# Editing an antibody against a cyanobacterial AIG2-like protein

The target is a gamma-glutamylcyclotransferase AIG2-like domain-containing protein from Cyanophyceae, possibly just one domain of it. Its binding site combines helical and loop surfaces, with charged side chains beside hydrophobic ones. The binder is an antibody Fv.

Target sequence: MKYIKVFVYGTLKPGEVNYQFYCAEYVVHFFPAVAKGVLYKLPIGYPAMTKGDSNVHGFVLLFKNPLVLSELDKLEDYHPKRSPEKNEYQRQIINTFSSDGKYLGKAWSYLMSQERVELLGSQILPGGLWKP

Starting binder: VH: DVQLQESGPSLVKPSQTLSLTCSVTGDSVAQRLWSWIRKFPGNRLEYMGYVLSNGKTRYNPSLKSRISITRDTSKNQYYLDLNSVTTEDTATYYCANGALAYWGQGTLVTVSA VL: DIVLTQSPATLSVTPGNSVSLSCRASQSVSKHLHWYQQKSHESPRLLIKFASTLESGIPSRFSGSGSGTDFTLSINSVETEDFGMYFCQQDKSFPLTFGGGTKLEIK

Modelled complex:
């Protein structure tokens, strides 16, 4: 069985506001995970991860239905044929790890550029954990 | 509190380089995105460009080869150079942070023979 | 470049009345639209960020609404200190751009 894996670190995490609207009906399984990056709180109130070497804490969500990515793309303002500069978040494949550093495989995730987080005046979250 | 203050000459002759300094207190020039904006007579605002925390710059295409933004992180200052000025560059110049929430007081630069 | 068109260019109002200022973007800026006030000989002052979030220290008579291409700044019960220029600004796409402004003046 081939699943679609999505690493989430913000409003799509189990227990967060967008999980119920976009994920809960379709998710088959989820587990805690860590990705390499830097986590920011945007002034608008939601988080963004950039590329980087710090730990960002979240979950891997598993889905059977590929249409979930289309809906998540709409939420994250990602369009695959549009210039990456025009997207709010860029969907890309990342590596995921357990809390003790074991490799858990690849997953989709939504990242923001360093330029964008700085232009918005975002605040770094040095612990890599977003709490609303 | 973050404070920004522009300094430099108020009069520049055509064809010369307009050079301004922004002095920043209460935050680090090395750790944030910093901006230059100008306001022309008639209340038109133009975003000129920025410098990132890693030193990379991006400039409004309208200014392309004429603009340079640099910084001196040891002095906590960043700079604007605008080359080959004409009277059309007469404006009030502002420095500001990346979110444009904190602005300097502005400095009027007149380009005149 | 994203063009921001503000209307009206000038708005005359008697203090105590309410007004609305319009900003229209040439393409969607989502919620990345901000409002500024600028009085004579002063720097721009951020009023509303991200279409509808009131900046700290700004009176609650200011409010913003909209998303995408159509945005409104509302001032409930205009006070004499509110007269001046109002600009919208987008930071969805580089270069950042400003509207042409609305002058709010006493009727």
């Amino acid at each position: 069985m081939k699943y679609i894996k999505v690493f989430v670190y913000g409003t799509l995490k189990p227990g967060e506001v967008n999980y119920q609207f976009y994920c809960a009906e379709y998710v088959v399984h989820f587990f805690p995970a860590v990705a390499k990056g830097v986590l920011y709180k945007l002034p608008i109130g939601y988080p963004a991860m950039t590329k980087g070497d710090s730990n960002v804490h979240g979950f891997v969500l598993l889905f059977k239905n590929p249409l979930v990515l289309s809906e998540l793309d709409k939420l994250e303002d990602y369009h695959p044929k549009r210039s990456p500069e025009k997207n709010e978040y860029q969907r890309q494949i990342i590596n995921t790890f357990s809390s003790d550093g074991k490799y858990l495989g690849k997953a989709w995730s939504y990242l923001m550029s360093q330029e964008r987080v700085e232009l918005l005046g975002s605040q770094i979250l040095p612990g890599g954990l977003w709490k609303p | 509190d973050v404070q920004l203050q522009e300094s430099g000459p108020s009069l520049v002759k055509p064809s010369q380089t307009l050079s301004l300094t922004c002095s920043v207190t209460g935050d680090s020039v090395a750790q944030r995105l910093w901006s230059w904006i100008r306001k022309f007579p008639g209340n038109r605002l133009e975003y000129m460009g920025y410098v990132l925390s890693n030193g990379k710059t991006r400039y409004n295409p309208s200014l392309k080869s004429r603009i340079s933004i640099t910084r001196d992180t040891s002095k906590n200052q960043y700079y604007l150079d605008l080359n080959s000025v004409t009277t059309e560059d007469t404006a009030t110049y502002y420095c500001a942070n990346g979110a444009l929430a904190y602005w300097g007081q502005g400095t009027l630069v007149t380009v005149s023979a | 470049d994203i063009v921001l068109t503000q209307s009206p260019a000038t708005l005359s109002v008697t203090p105590g009345n309410s007004v609305s200022l319009s900003c229209r973007a040439s393409q969607s800026v989502s919620k990345h639209l901000h409002w500024y006030q600028q009085k004579s000989h002063e720097s721009p002052r951020l009023l509303i960020k991200f279409a509808s979030t009131l900046e700290s220290g700004i009176p609650s008579r200011f409010s913003g609404s909209g998303s995408g291409t159509d945005f409104t700044l509302s001032i409930n019960s205009v006070e004499t200190e509110d007269f001046g220029m109002y600009f919208c600004q987008q930071d969805k796409s580089f270069p950042l751009t400003f509207g042409g402004g609305t002058k709010l003046e006493i009727k």

All structures and changes in binding here are computed, and none is confirmed by measurement.

Numbering is sequential along each chain. H: and L: mark the binder's heavy and light chains, and target residues have no prefix. Each mutant is made from and compared with the reference, the best design so far.

## H:R58Y and H:A99D

What happens with tyrosine at H:58 and aspartate at H:99? Predicted affinity is far lower, and no reliable complex emerges. In the reference, H:R58 in CDR-H2 forms salt bridges with E85 and E115, which tyrosine cannot do. H:A99 in CDR-H3 grazes L119, L120 and G121, an unpromising place for a charge. Either edit could be responsible.

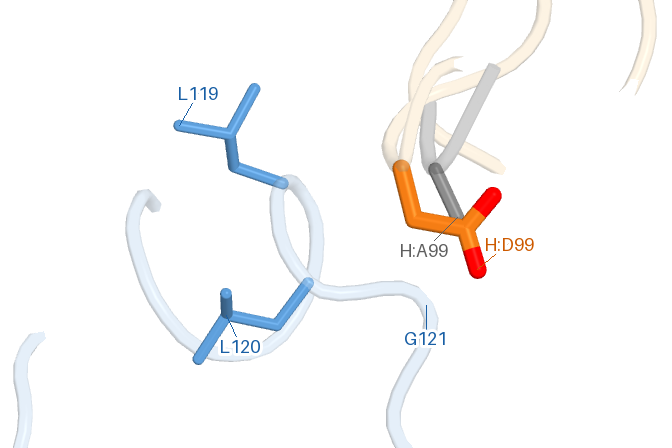
H:A99D is shown beside L119, L120 and G121, with the old side chain gray, the new one orange and target residues blue, as in all close-ups. Each close-up shows one of several predicted models, with close polar atoms joined by dashes; the description keeps to bonds found in a majority of the models.

## H:L52R and L:D91N

How about adding an arginine and neutralizing an aspartate? Predicted affinity is far higher, and this mutant becomes the reference. H:L52 lies against E115 and E118; arginine keeps the E115 contact, reaches Q114 and forms a salt bridge with E118. In CDR-L3, L:N91 retains the backbone hydrogen bond to R116, though L:H32 loses touch with L120. Both edits make the binder more positive, which plausibly suits this glutamate-rich surface.

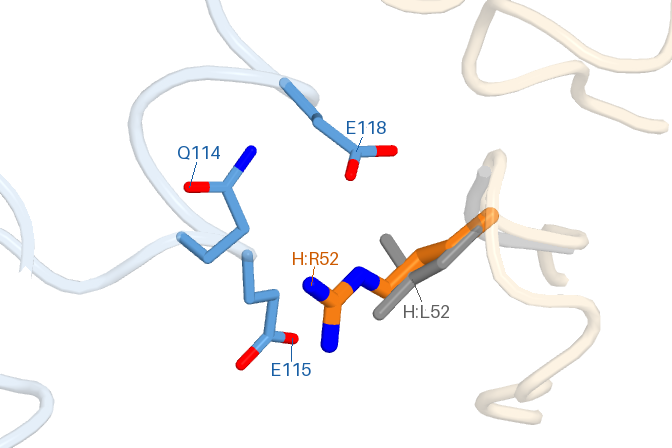
H:L52R is shown with Q114, E115 and E118.

## H:Y50D and L:F50Y

Can these two aromatic positions change? The mutant is much less likely to bind, by the model, which cannot place it with confidence. H:Y50 hydrogen-bonds to E115 and rests against L119, so aspartate would shed the ring and confront an acid with an acid. L:F50 in CDR-L2 covers P43 and I44, where an added hydroxyl may be unwelcome. The two effects cannot be separated.

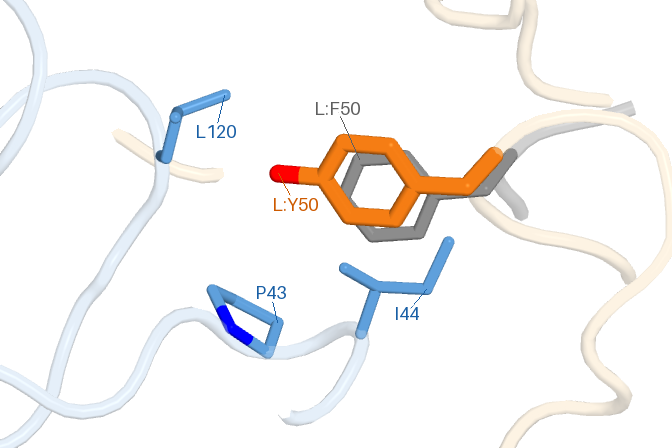
L:F50Y is shown with P43, I44 and L120.

## H:L33M, L:K92R and L:P95R

What do a methionine and two arginines bring? The modelled interaction gets stronger, and all three edits carry forward. H:M33 in CDR-H1 touches E118 and L119, as leucine does. L:R92 keeps lysine's salt bridge with D77 and hydrogen bond to the K86 backbone, but loses the E88 bridge. It also sits near the positive R82 and R116, bonding to the latter through its backbone. Neither residue at L:95 makes lasting contact.

Nearby, L:H32 regains L120, L:N91 meets L119 and L:F94 reaches E85. However, L:H32 and L:N91 lose their hydrogen bonds to R116, and H:R52 leaves Q114. Better hydrophobic packing may explain the gain, but no single edit can be credited.

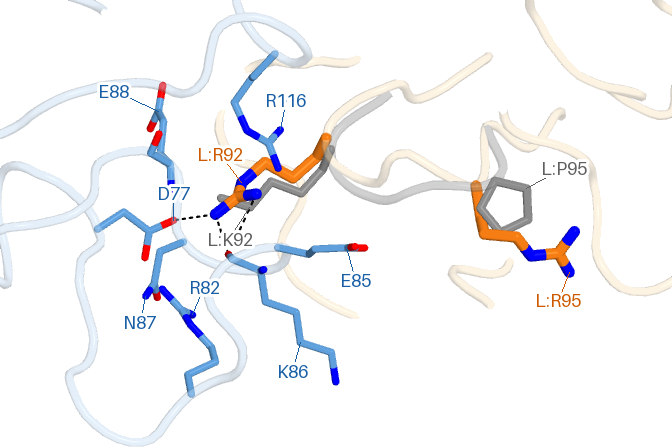
L:K92R and L:P95R are shown with D77, R82, E85, K86, N87, E88 and R116.

## L:N91W, L:R92E and L:F94Q

How does CDR-L3 take these three edits? Predicted affinity decreases sharply, leaving no trustworthy binding arrangement. Tryptophan may crowd L119, which L:N91 already touches. Glutamate reverses the charge facing D77, and glutamine removes a ring that lies against E85, E115, R116 and L119. Any of these could contribute.

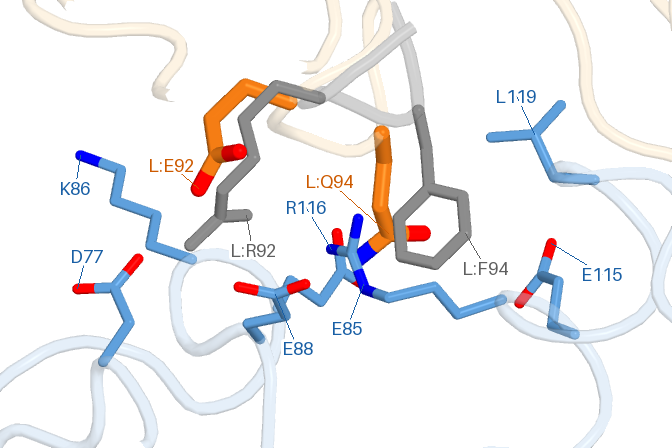
L:R92E and L:F94Q are overlaid on the reference's pose, with D77, E85, K86, E88, E115, R116 and L119.

## H:R58K and L:L96F

Do chemically similar replacements matter? Here the modelled interaction gets much weaker. H:K58 keeps the salt bridge with E115 but loses E85, perhaps because lysine lacks the reach and breadth of arginine's guanidinium group. L:F96 touches L119 as leucine does, yet H:Y50 loses that contact, so the larger ring may also disturb the packing.

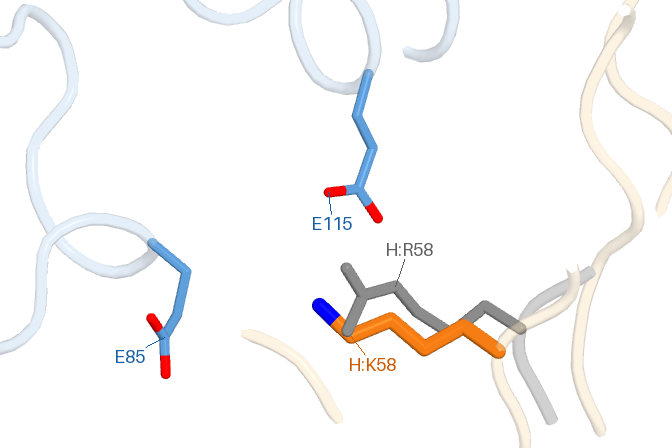
H:R58K is shown with E85 and E115.

## H:R32D, H:G98A and L:F94I

What follows from a charge reversal and two nonpolar replacements? Predicted affinity is much lower, and the binder's placement is uncertain. H:R32 has no persistent contact, but aspartate adds negative charge against an acidic site. H:G98 only brushes L119, and alanine could restrict the loop. Isoleucine at L:94 stays hydrophobic but may not reproduce the ring's broad contact.

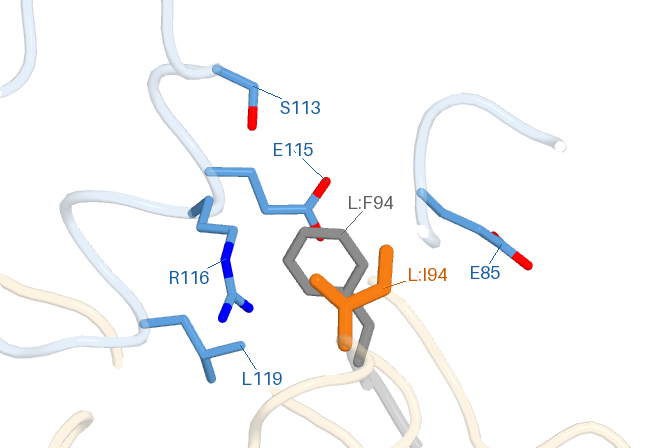
L:F94I is shown with E85, S113, E115, R116 and L119.

## H:M33W, H:S53H and H:R58N

How does the heavy chain fare with two new rings and an asparagine? By the model, it is far less likely to bind, and no convincing complex forms. Tryptophan may be too bulky where H:M33 meets E118 and L119. Histidine removes the H:S53 hydroxyl, a hydrogen-bond partner for E118, and asparagine cannot replace the salt bridges of H:R58 with E85 and E115.

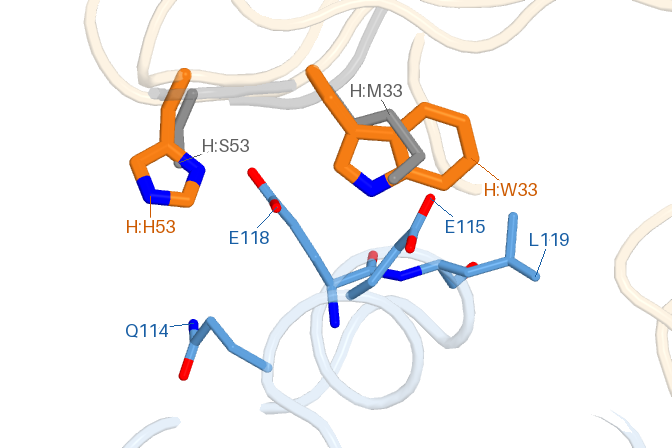
H:M33W and H:S53H are overlaid on the reference's pose, with Q114, E115, E118 and L119.

## H:G98I and L:R92N

What if H:98 grows while L:92 shrinks? Predicted affinity decreases. Despite its size, H:I98 makes no consistent contact, whereas glycine skims L119. L:N92 keeps its backbone bond to R116 but lets go of D77 and K86. A new hydrogen bond from L:N91 to the L119 backbone apparently does not compensate.

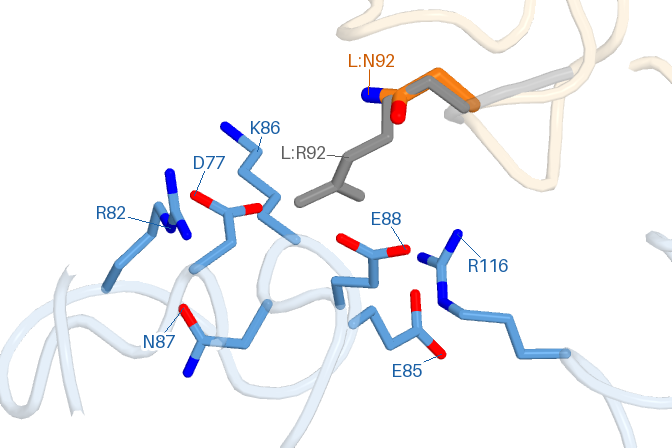
L:R92N is shown with D77, R82, E85, K86, N87, E88 and R116.

## H:S53R and L:F94Y

What about arginine at H:53 and tyrosine at L:94? Predicted affinity is about the same, so the reference stays. H:R53 hydrogen-bonds to E118 through its backbone and forms no salt bridge. L:Y94 preserves the ring's contacts and adds a hydrogen bond to S113. Both seem tolerated, although opposing effects could cancel.

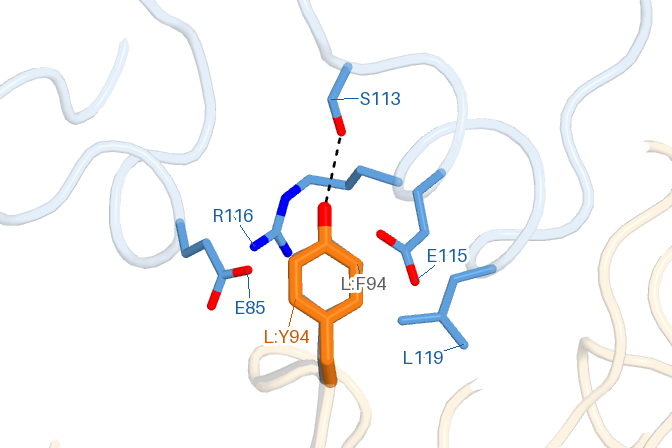
L:F94Y is shown with E85, S113, E115, R116 and L119.

## H:R32H and L:R92H

Can histidines stand in for these arginines? The modelled interaction is essentially unchanged, and neither edit is kept. H:H32 grazes E118, and H:R52 gains packing there. L:H92 retains the backbone bond to R116 while losing D77 and K86. Relief from repulsion by R82 and R116 may offset that loss, and the D77 bridge appears dispensable in this combination.

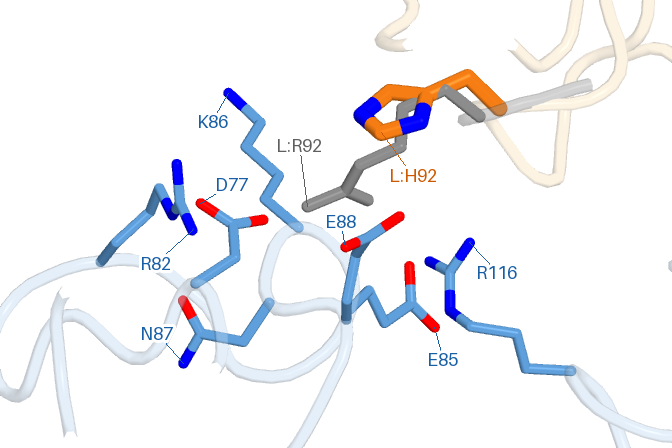
L:R92H is shown with D77, R82, E85, K86, N87, E88 and R116.

## L:H32S and L:R92E

What do serine in CDR-L1 and glutamate in CDR-L3 do? Predicted affinity is lower. L:H32 hydrogen-bonds to E88 and leans on L120, and the shorter serine holds neither. L:E92 gives up D77 and K86 and brings a negative charge near E88. Lost contacts and repulsion probably both count.

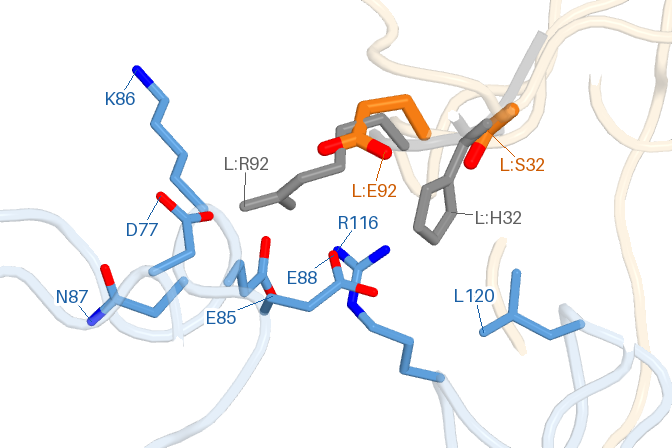
L:R92E and L:H32S are shown with D77, E85, K86, N87, E88, R116 and L120.

## H:R32V, L:F50L and L:R92N

How do three smaller side chains perform? The modelled interaction gets weaker. H:V32 makes only glancing contact with E118. L:L50 still covers P43 and I44 but misses L120, which phenylalanine reaches, and H:Y50 slips off L119. L:N92 again loses D77 and K86. Since histidine loses those without an overall cost, thinner hydrophobic packing may matter here too.

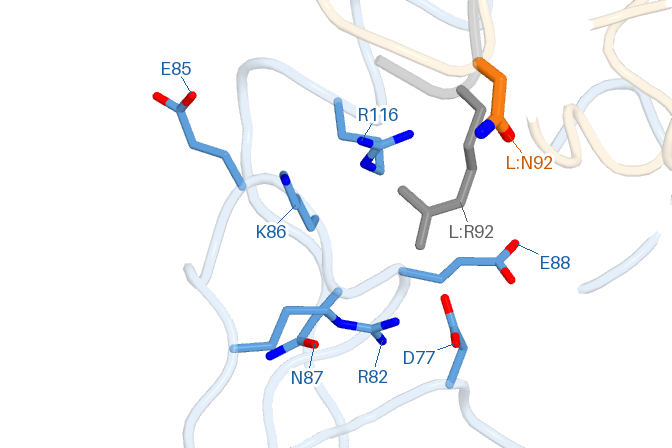
L:R92N is shown with D77, R82, E85, K86, N87, E88 and R116.

## H:A99V and L:K31S

What comes of valine in CDR-H3 and serine in CDR-L1? Predicted affinity increases, making this mutant the reference. H:V99 lightly touches L120 as well as alanine's neighbours L119 and G121. L:S31 has less contact with I44 than lysine does, while H:R52 gains packing against E118. Valine may suit the hydrophobic patch, but these modest shifts do not clearly explain the gain.

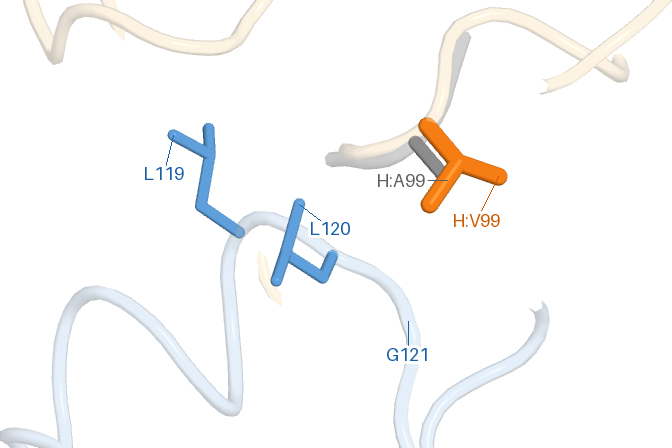
H:A99V is shown with L119, L120 and G121.

## L:S31Y and L:R92E

What if tyrosine at L:31 accompanies glutamate at L:92? The mutant is less likely to bind, by the model. L:Y31 rests more fully against I44 than serine does. However, L:E92 loses arginine's contacts with D77, K86 and E88, and L:H32 loses its hydrogen bond to E88. Those losses probably outweigh any benefit from the ring.

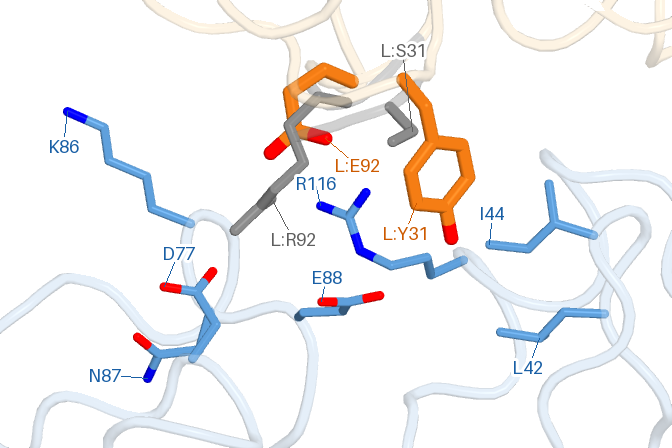
L:R92E and L:S31Y are shown with L42, I44, D77, K86, N87, E88 and R116.

## What this target wants

The best design carries H:L33M, H:L52R, H:A99V, L:K31S, L:D91N, L:K92R and L:P95R. Its predicted affinity is far higher than the starting binder's, and its interface is modelled with confidence.

Final binder: VH: DVQLQESGPSLVKPSQTLSLTCSVTGDSVAQRMWSWIRKFPGNRLEYMGYVRSNGKTRYNPSLKSRISITRDTSKNQYYLDLNSVTTEDTATYYCANGVLAYWGQGTLVTVSA VL: DIVLTQSPATLSVTPGNSVSLSCRASQSVSSHLHWYQQKSHESPRLLIKFASTLESGIPSRFSGSGSGTDFTLSINSVETEDFGMYFCQQNRSFRLTFGGGTKLEIK

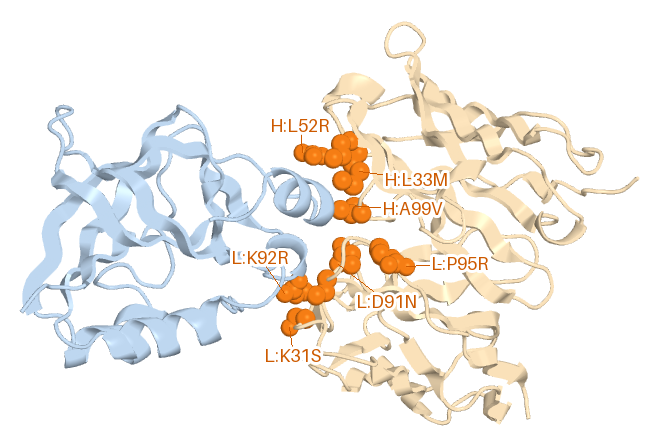
The whole final complex shows the target in pale blue, the binder in pale orange and side chains changed from the start as orange spheres.

Because the edits come in groups, lessons about single positions remain inferences. The predictions favor positive charge in CDR-H2, with H:R52 facing E118 and H:R58 spanning E85 and E115. Hydrogen-bonding side chains complete the polar contacts: H:Y50 with E115, H:S53 with E118 and L:H32 with E88. At L:92, they favor arginine near D77, with histidine apparently tolerated.

Around L119 and L120, they favor moderate nonpolar side chains such as H:M33, H:V99 and L:L96, alongside a neutral L:N91. Rings suit the broader surfaces, with phenylalanine at L:50 over P43, I44 and L120, and phenylalanine or tyrosine at L:94.

The predictions argue against new acidic residues at this interface, replacing H:R58 or H:G98, removing the rings at L:32, L:50 or L:94, and adding bulky aromatics at H:33, L:91 or L:96 around L119.